# Shaping a nanobody interface with KdsD

A surface that mixes acidic, basic and hydrophobic side chains poses a problem of placement: a binder must cover the nonpolar parts without stranding charges or polar backbone groups. The site here, on an archaeal arabinose 5-phosphate isomerase, KdsD, presented such a mixture across helices, strands and loops. All structures were computer models, and effects on binding were predicted by scoring their interfaces, not measured.

Target sequence: MKVTDIMTKGVYTVEEGTSLAEVLKIMARHQISGLGVVDEFGDIQGVVSDSDIIDAFTTGKDLKNLSVKDIMMPFSIVTYPDEEISEAIRKMAENMIHRIFVVKEKKAEPRTLSKDIVLYPVGIISSSDIVRAVGEGIIE

Starting nanobody: QVQLVESGGALVQPGGSLRLSCAASGFKVRWYLMRWYRQAPGKEREWVAGMQSGGTSTSYEDSVKGRFTISRDDARNTVYLQMNSLKPEDTAVYYCNVKIGRRYWGQGTQVTVSS

Predicted structure:
Amino acid sequence: MKVTDIMTKGVYTVEEGTSLAEVLKIMARHQISGLGVVDEFGDIQGVVSDSDIIDAFTTGKDLKNLSVKDIMMPFSIVTYPDEEISEAIRKMAENMIHRIFVVKEKKAEPRTLSKDIVLYPVGIISSSDIVRAVGEGIIE
Amino acid sequence: QVQLVESGGALVQPGGSLRLSCAASGFKVRWYLMRWYRQAPGKEREWVAGMQSGGTSTSYEDSVKGRFTISRDDARNTVYLQMNSLKPEDTAVYYCNVKIGRRYWGQGTQVTVSS
């Protein structure tokens, strides 16, 4: 049983400098509770969730001046489409995280002149996805 | 505090072997994508090898496939690069890298392949 067999395919992403206001619009428009944050090369930098947004509201800060980089969780523990789901579960359990991005490694775009390898998000697994898969008999 | 300390760079003859080490602190190497990069004089830093988190899956730049092997010792929190069949074009400063939000780099270790 591979990660790709149960993951939610597709991840909405924004760049680090995206305003919080724009993030809120994206989340409301697409009815999503979180999105990935990437740099200009598509490399994952973090995640922002509805709970991160709520926390920002409670600080009393001027939300108009905040970008997603200011509120995101820096996130670098990831899984891969071909990884065994048991290993992804172990990553989540041992690191006390409730969602994990599924990434592919890609070379940076040509105009960077860099041979850097980026982590491109292609999906996500939540603890809820795992519980649902167990309850549906997909995972024993 | 995240720190990476590379060691093991030396002067070696063509065809020789060398093992580089990257001692990590402030995080567990098992849970992060660990990478080796190198930078030759006058060139941009380039990716050499990587090891996926959690498992044993590895990847290599084409010019080093079959000659270089990345490995990880979780108990010592250390990543290695075994370099075999070294060539003059492998001469570079070698860097260990981890991405935890931003990228962290070690100070580098010099590898020189020369007669």
């Amino acid at each position: 049983m591979k990660v790709t067999d149960i993951m939610t395919k597709g991840v909405y992403t924004v760049e680090e400098g995206t305003s919080l206001a724009e993030v809120l619009k994206i989340m409301a428009r697409h009815q999503i509770s979180g999105l990935g944050v990437v740099d200009e090369f598509g490399d994952i930098q973090g995640v922002v969730s509805d709970s991160d947004i709520i926390d920002a509201f409670t600080t009393g800060k001027d939300l108009k001046n905040l970008s997603v980089k200011d509120i995101m969780m820096p996130f670098s523990i990831v899984t891969y489409p071909d990884e065994e789901i048991s290993e992804a579960i172990r990553k989540m359990a041992e690191n006390m995280i409730h969602r994990i991005f599924v990434v592919k490694e890609k070379k940076a775009e040509p105009r960077t002149l860099s041979k850097d390898i980026v982590l491109y998000p292609v999906g996500i697994i939540s603890s809820s996805d795992i519980v649902r898969a167990v309850g549906e008999g997909i995972i024993e | 505090q995240v720190q990476l300390v590379e060691s093991g760079g030396a002067l070696v003859q063509p065809g020789g072997s060398l093992r580089l080490s990257c001692a990590a602190s402030g995080f567990k190497v098992r849970w992060y994508l660990m990478r080796w990069y190198r930078q030759a004089p006058g060139k941009e830093r380039e990716w050499v090898a990587g090891m996926q988190s959690g498992g044993t899956s590895t990847s290599y730049e084409d010019s080093v496939k079959g000659r270089f092997t990345i490995s990880r010792d979780d108990a010592r929190n250390t990543v290695y690069l075994q370099m075999n069949s070294l060539k003059p074009e492998d001469t570079a400063v070698y860097y260990c890298n981890v991405k935890i939000g931003r990228r962290y780099w070690g100070q580098g270790t010099q590898v020189t392949v020369s007669s």

Residues were numbered sequentially along each chain, not by an antibody scheme. Each mutant was built from and compared with the baseline, the best design up to that point.

## The three loops at the acidic and helical surfaces

The first mutant combined Q52R in CDR2 with K99Q in CDR3. Binder Q52 had rested against target Y80, while K99 formed a salt bridge with target D43 and a hydrogen bond to the I44 backbone. The pair was predicted to improve binding and became the baseline. R52 kept the Y80 contact and added salt bridges to target D82 and E105, and Q99 hydrogen-bonded to D43 and I44. The new bridges plausibly outweighed those lost at position 99 and between binder R30 and target E87.

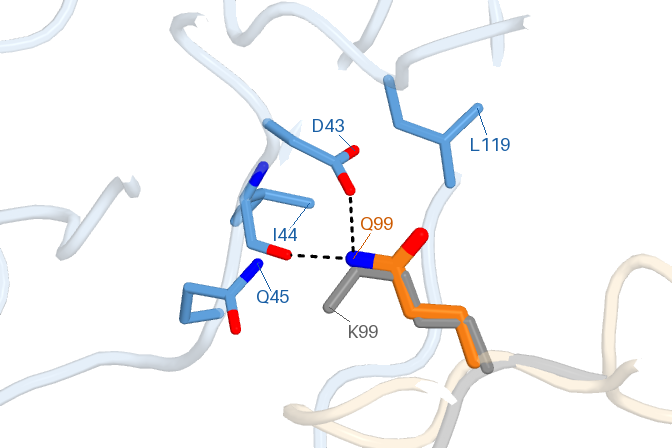
K99Q is shown near target D43, I44 and L119, with the old side chain gray, the new one orange and target residues blue. The close-ups each come from a single predicted structure, whose polar contacts are dashed; some don't hold up in repeat predictions, and the text doesn't count them.

Next came W31R in CDR1 and R102P in CDR3. The tryptophan had lain against target I77, K91, E94 and N95, whereas the arginine only grazed Q45. This mutant was predicted to bind better, and both substitutions were kept. R31 hydrogen-bonded to target N95, and P102 nestled against Q45 and P74. Binder R30 also paired with target E94, and the backbones of binder G55 and I100 bonded to E87 and S76, respectively. Proline may have steadied CDR3, but neither substitution was tested alone.

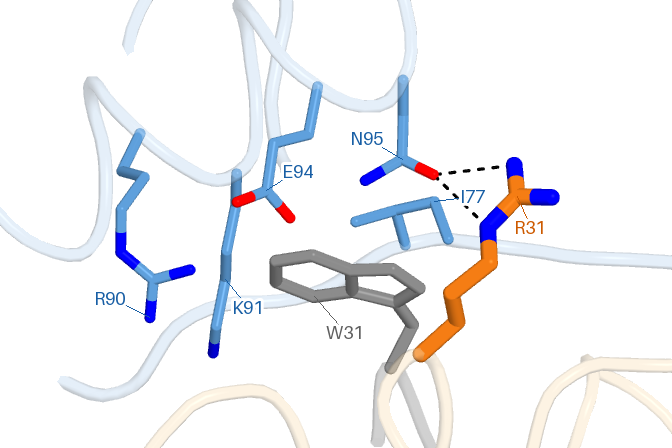
W31R is shown with target I77, K91, E94 and N95.

Q99M and I100T altered neighboring CDR3 residues. Q99 had bonded to target D43 and I44 and touched L119; I100 had contacted target F75 and paired with the S76 backbone. The combination was expected to hurt badly and was dropped. No reliable bound arrangement emerged. Methionine could not replace the amide's hydrogen bonding, and threonine offered less nonpolar surface, so either might have been responsible.

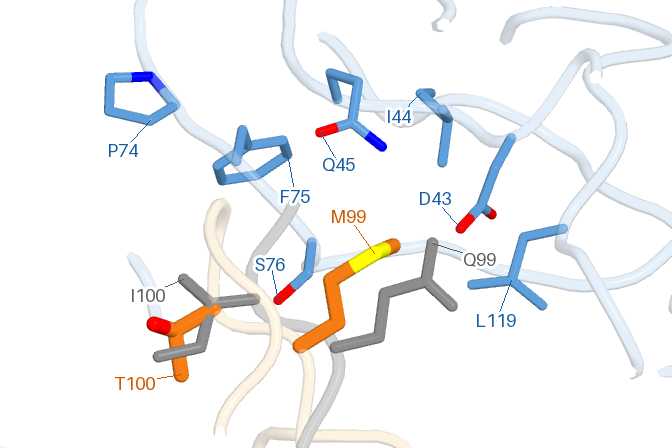
Q99M and I100T are shown near target D43, I44, F75 and S76.

R31W and Q99K restored two starting residues, replacing R31's bond to target N95 and Q99's contacts with D43, I44 and L119. Predicted binding was essentially unchanged, and the baseline stayed. W31 spread across target R90, K91, E94 and N95, and K99 regained the D43 salt bridge, while binder R30 and G55 lost their links to the helix. This hinted that R52 and P102 mattered more in the earlier gains, although the two reversions could have offset each other.

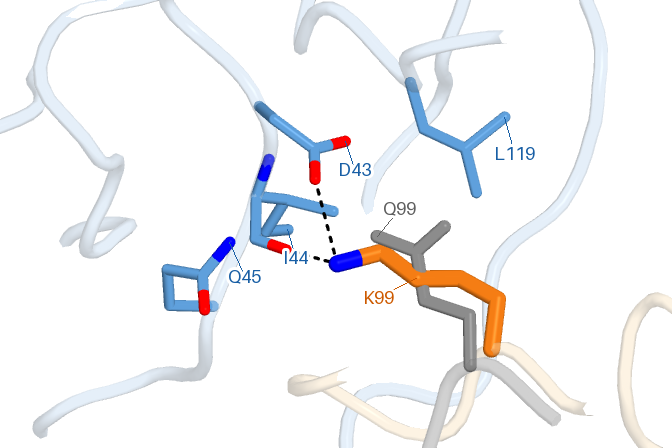
Q99K is shown with target D43, I44 and L119.

## CDR1 between the helix and I77

R31P removed the side chain that bonded to target N95. It was predicted to impair binding and was discarded. P31 contacted target I77 instead, and binder G55 lost its bond to E87. Arginine and tryptophan had both reached the helix, which proline was probably too short to do.

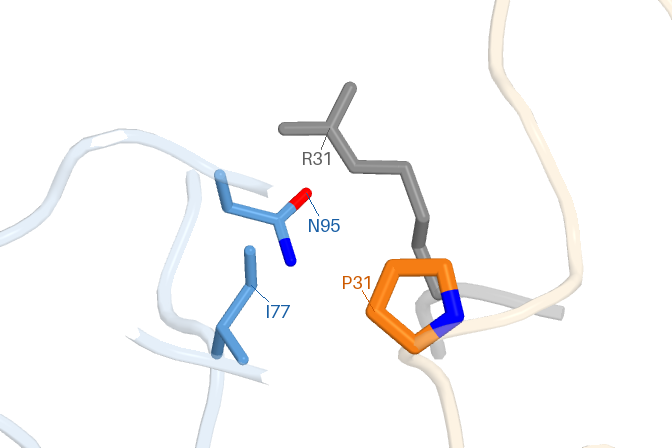
R31P is shown with target I77 and N95.

Y32R replaced a ring that lay against target I77. The mutant was far inferior by the score and was set aside. R32 bonded to target S76 but left I77, and the binder's contacts with N95, L119 and F75 disappeared, though framework E44 gained one with L113. A flexible, charged chain was apparently a poor cover for isoleucine.

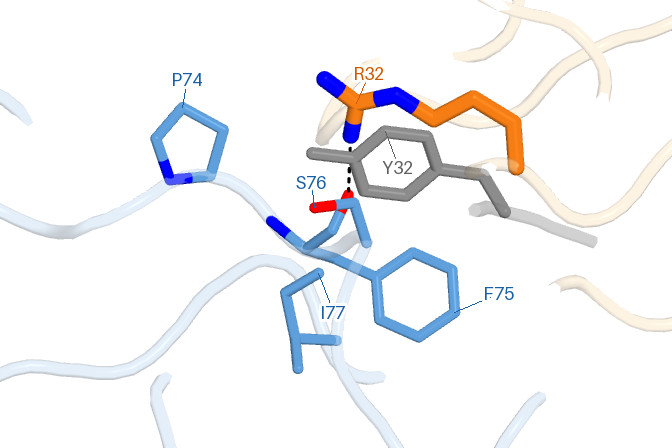
Y32R is shown beside target S76 and I77.

Y32S was then combined with R52F, changing both the residue on target I77 and the one spanning Y80, D82 and E105. Binding was predicted to be much worse, so neither was retained. The complex could not be modelled with confidence. Serine was probably too small to cover I77, and phenylalanine could not pair with carboxylates, but their effects could not be separated.

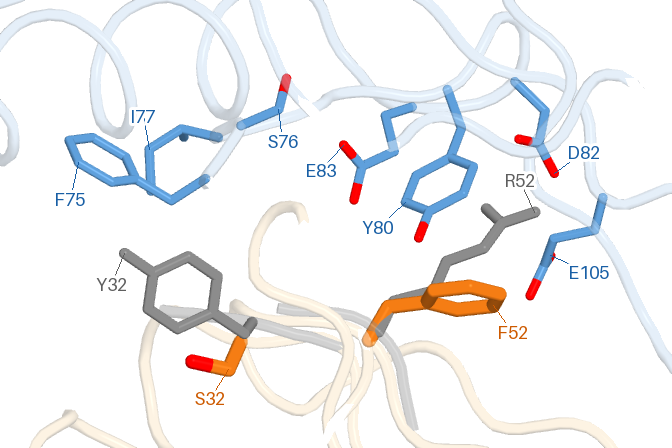
Y32S and R52F, laid onto the baseline's pose, are shown near target I77, Y80, D82 and E105.

Y32Q came with G55S in CDR2, where the glycine backbone had bonded to target E87; the tyrosine had covered I77. This pair was expected to hurt and was rejected. Q32 merely brushed target S76 and I77, S55 made only faint contact with E83 and E87, and binder R31 lost N95. Weaker packing, a disturbed glycine turn, or both could account for the decline.

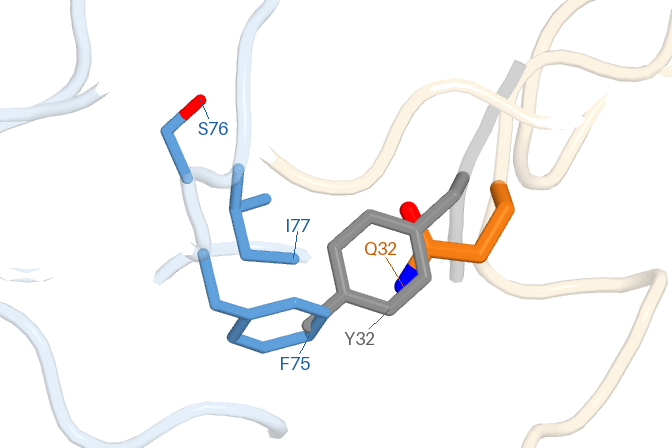
Y32Q is shown with target F75, S76 and I77.

## CDR3 at the aspartates and CDR2 around Y80

P102A and R103I changed the proline against target Q45 and P74 and the arginine that bridged D43 and D116 and bonded to the I117 backbone. They were predicted to impair binding severely and were not kept. No dependable pose was found. Leaving the aspartates without this positive partner was a likely cost, though losing the proline may have contributed.

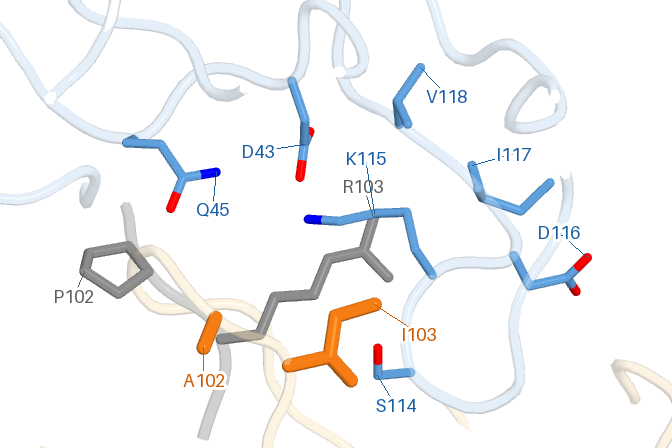
P102A and R103I are shown near target D43, Q45, D116 and I117.

R52H altered only the residue touching target Y80 and bridging D82 and E105. By the score it was greatly inferior, and arginine stayed. The model gave no convincing complex. Histidine, shorter and mostly neutral, presumably could not span the acidic pair.

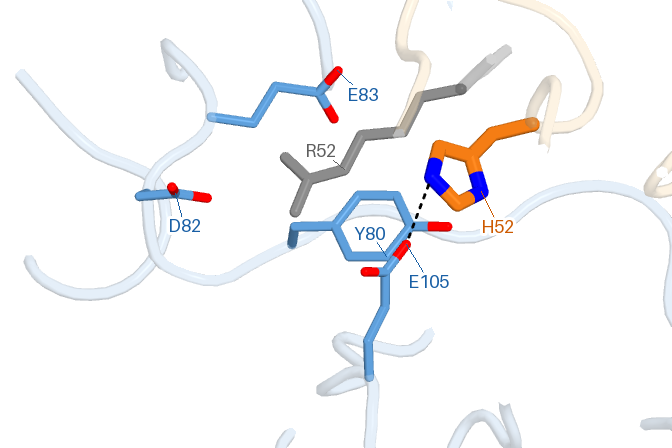
R52H is shown with target Y80, D82 and E105.

S53Q lengthened a side chain that had hydrogen-bonded to target K91. The mutant was predicted to bind much worse and was abandoned. Q53 skimmed target S76, I77, V78, E87 and K91 without engaging them, and binder Y32 came off I77. Glutamine may have been too long for the space.

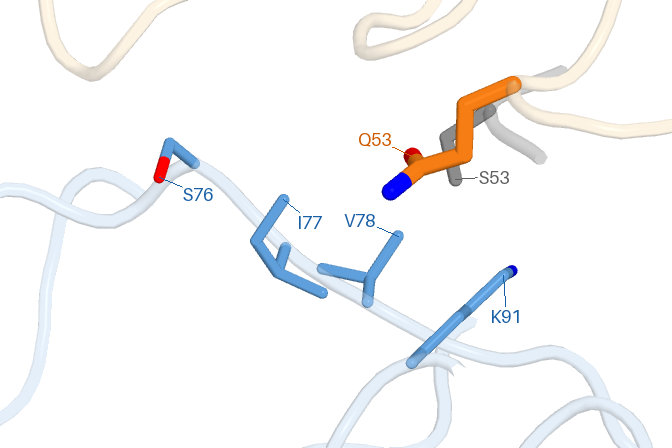
S53Q is shown among target S76, I77, V78 and K91.

S53N, again replacing the serine bonded to target K91, was paired with I100L, at the residue contacting F75 and the S76 backbone. Together they were expected to help, and they entered the baseline. N53 bonded to target Y80 and the V78 backbone, and its own backbone bonded to K91; L100 preserved isoleucine's contacts. An amide one carbon shorter than glutamine seemed to fit, although leucine's share remained unknown.

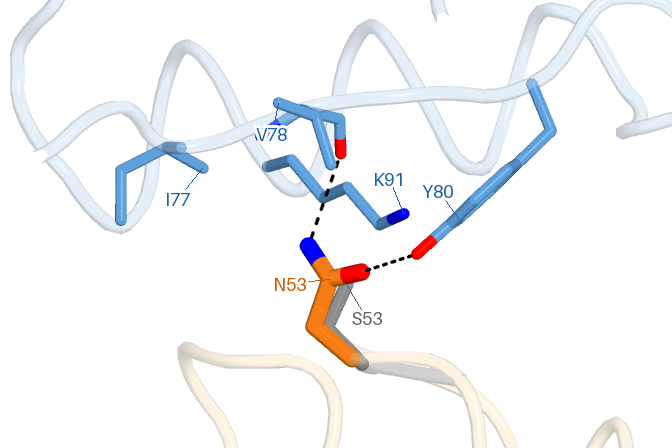
S53N is shown with target V78, Y80 and K91.

## L119 and the surrounding charges

L33P replaced a CDR1 leucine that touched target L119. It was predicted to improve binding and was carried forward. P33 had only marginal contact with target V78, Y80 and L119, while framework W47 gained a backbone hydrogen bond with target K115. The local contacts did not explain the gain; a stiffer loop or a small shift in seating was possible.

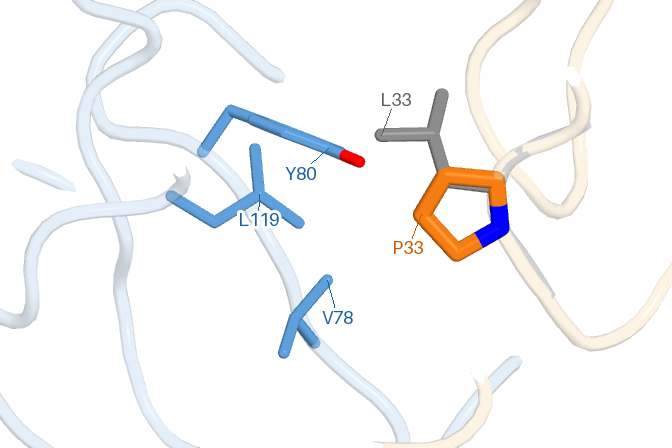
L33P is shown with target V78, Y80 and L119.

R30L removed the CDR1 arginine paired with target E94. The substitution was expected to hurt greatly and was discarded. It yielded no trustworthy pose. Leucine probably suited this charged helix poorly, but the lost bridge was not a full explanation, since earlier mutants had fared well without it.

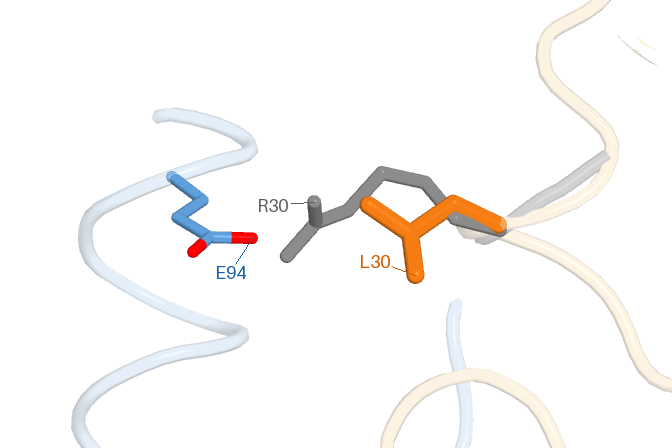
R30L, laid onto the baseline's pose, is shown beside target E94.

R103K exchanged the cation that bridged target D43 and D116 and bonded to the I117 backbone. This mutant was superior by the score and became the baseline. K103 kept those interactions and also pressed against D116, while binder R35 and W47 gained packing with target I117 and K107, respectively. The slimmer lysine may have allowed a closer fit at the same charge.

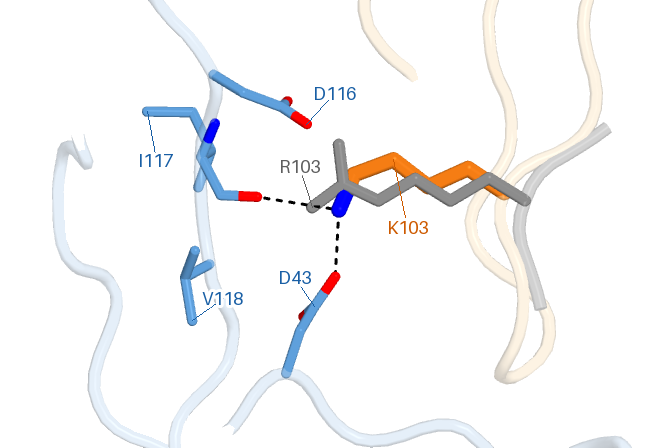
R103K is shown with target D43, D116 and I117.

R52M put a long, neutral chain in place of the arginine on target Y80, D82 and E105. Predicted binding was far worse, and the baseline stood. No confident placement was obtained. Methionine could in principle lie against Y80, so the result suggested that length without a polar, preferably charged, tip was insufficient.

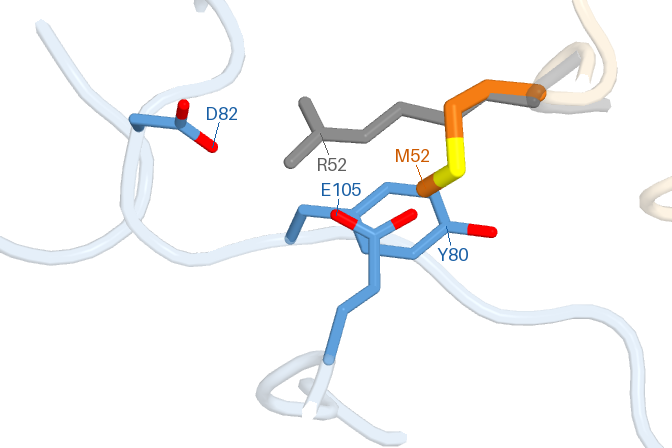
R52M, laid onto the baseline's pose, is shown with target Y80, D82 and E105.

## What this target wants from a binder

The best design carried W31R, L33P, Q52R, S53N, K99Q, I100L, R102P and R103K. It was predicted to bind far better than the starting nanobody, with a confidently modelled interface.

Final nanobody: QVQLVESGGALVQPGGSLRLSCAASGFKVRRYPMRWYRQAPGKEREWVAGMRNGGTSTSYEDSVKGRFTISRDDARNTVYLQMNSLKPEDTAVYYCNVQLGPKYWGQGTQVTVSS

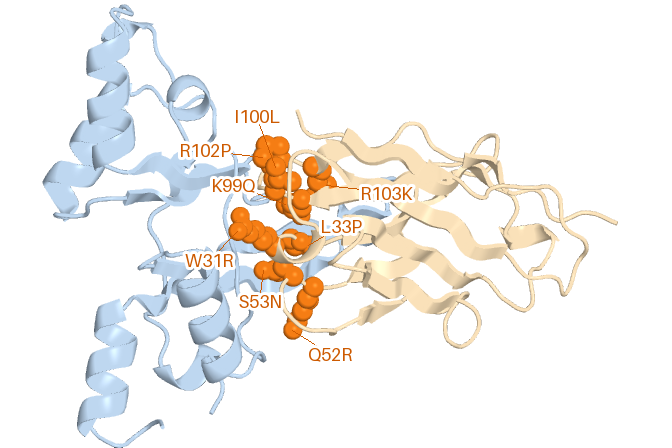
The whole final complex is shown with the target pale blue, the binder pale orange and side chains that differ from the start as orange spheres.

The predictions favored positive side chains facing the target's acids: binder R52 at D82 and E105, K103 at D43 and D116, and R30 near E94. They also favored tyrosine at binder position 32 over target I77, and either arginine or tryptophan at 31 to reach the helix. Position 99 accepted glutamine or lysine, both able to bond to target D43 and I44. N53, L100 and P102 arrived in favorable pairs, and P33 was favored on its own. Framework Y37, E46 and W47, never varied, supported the interface along target K115, D116 and I117.

The predictions argued against histidine or methionine at binder position 52, leucine at 30, proline at 31, arginine at 32 and glutamine at 53. Paired substitutions also cautioned against nonpolar residues at 99 and 103, and against giving up Y32 or G55.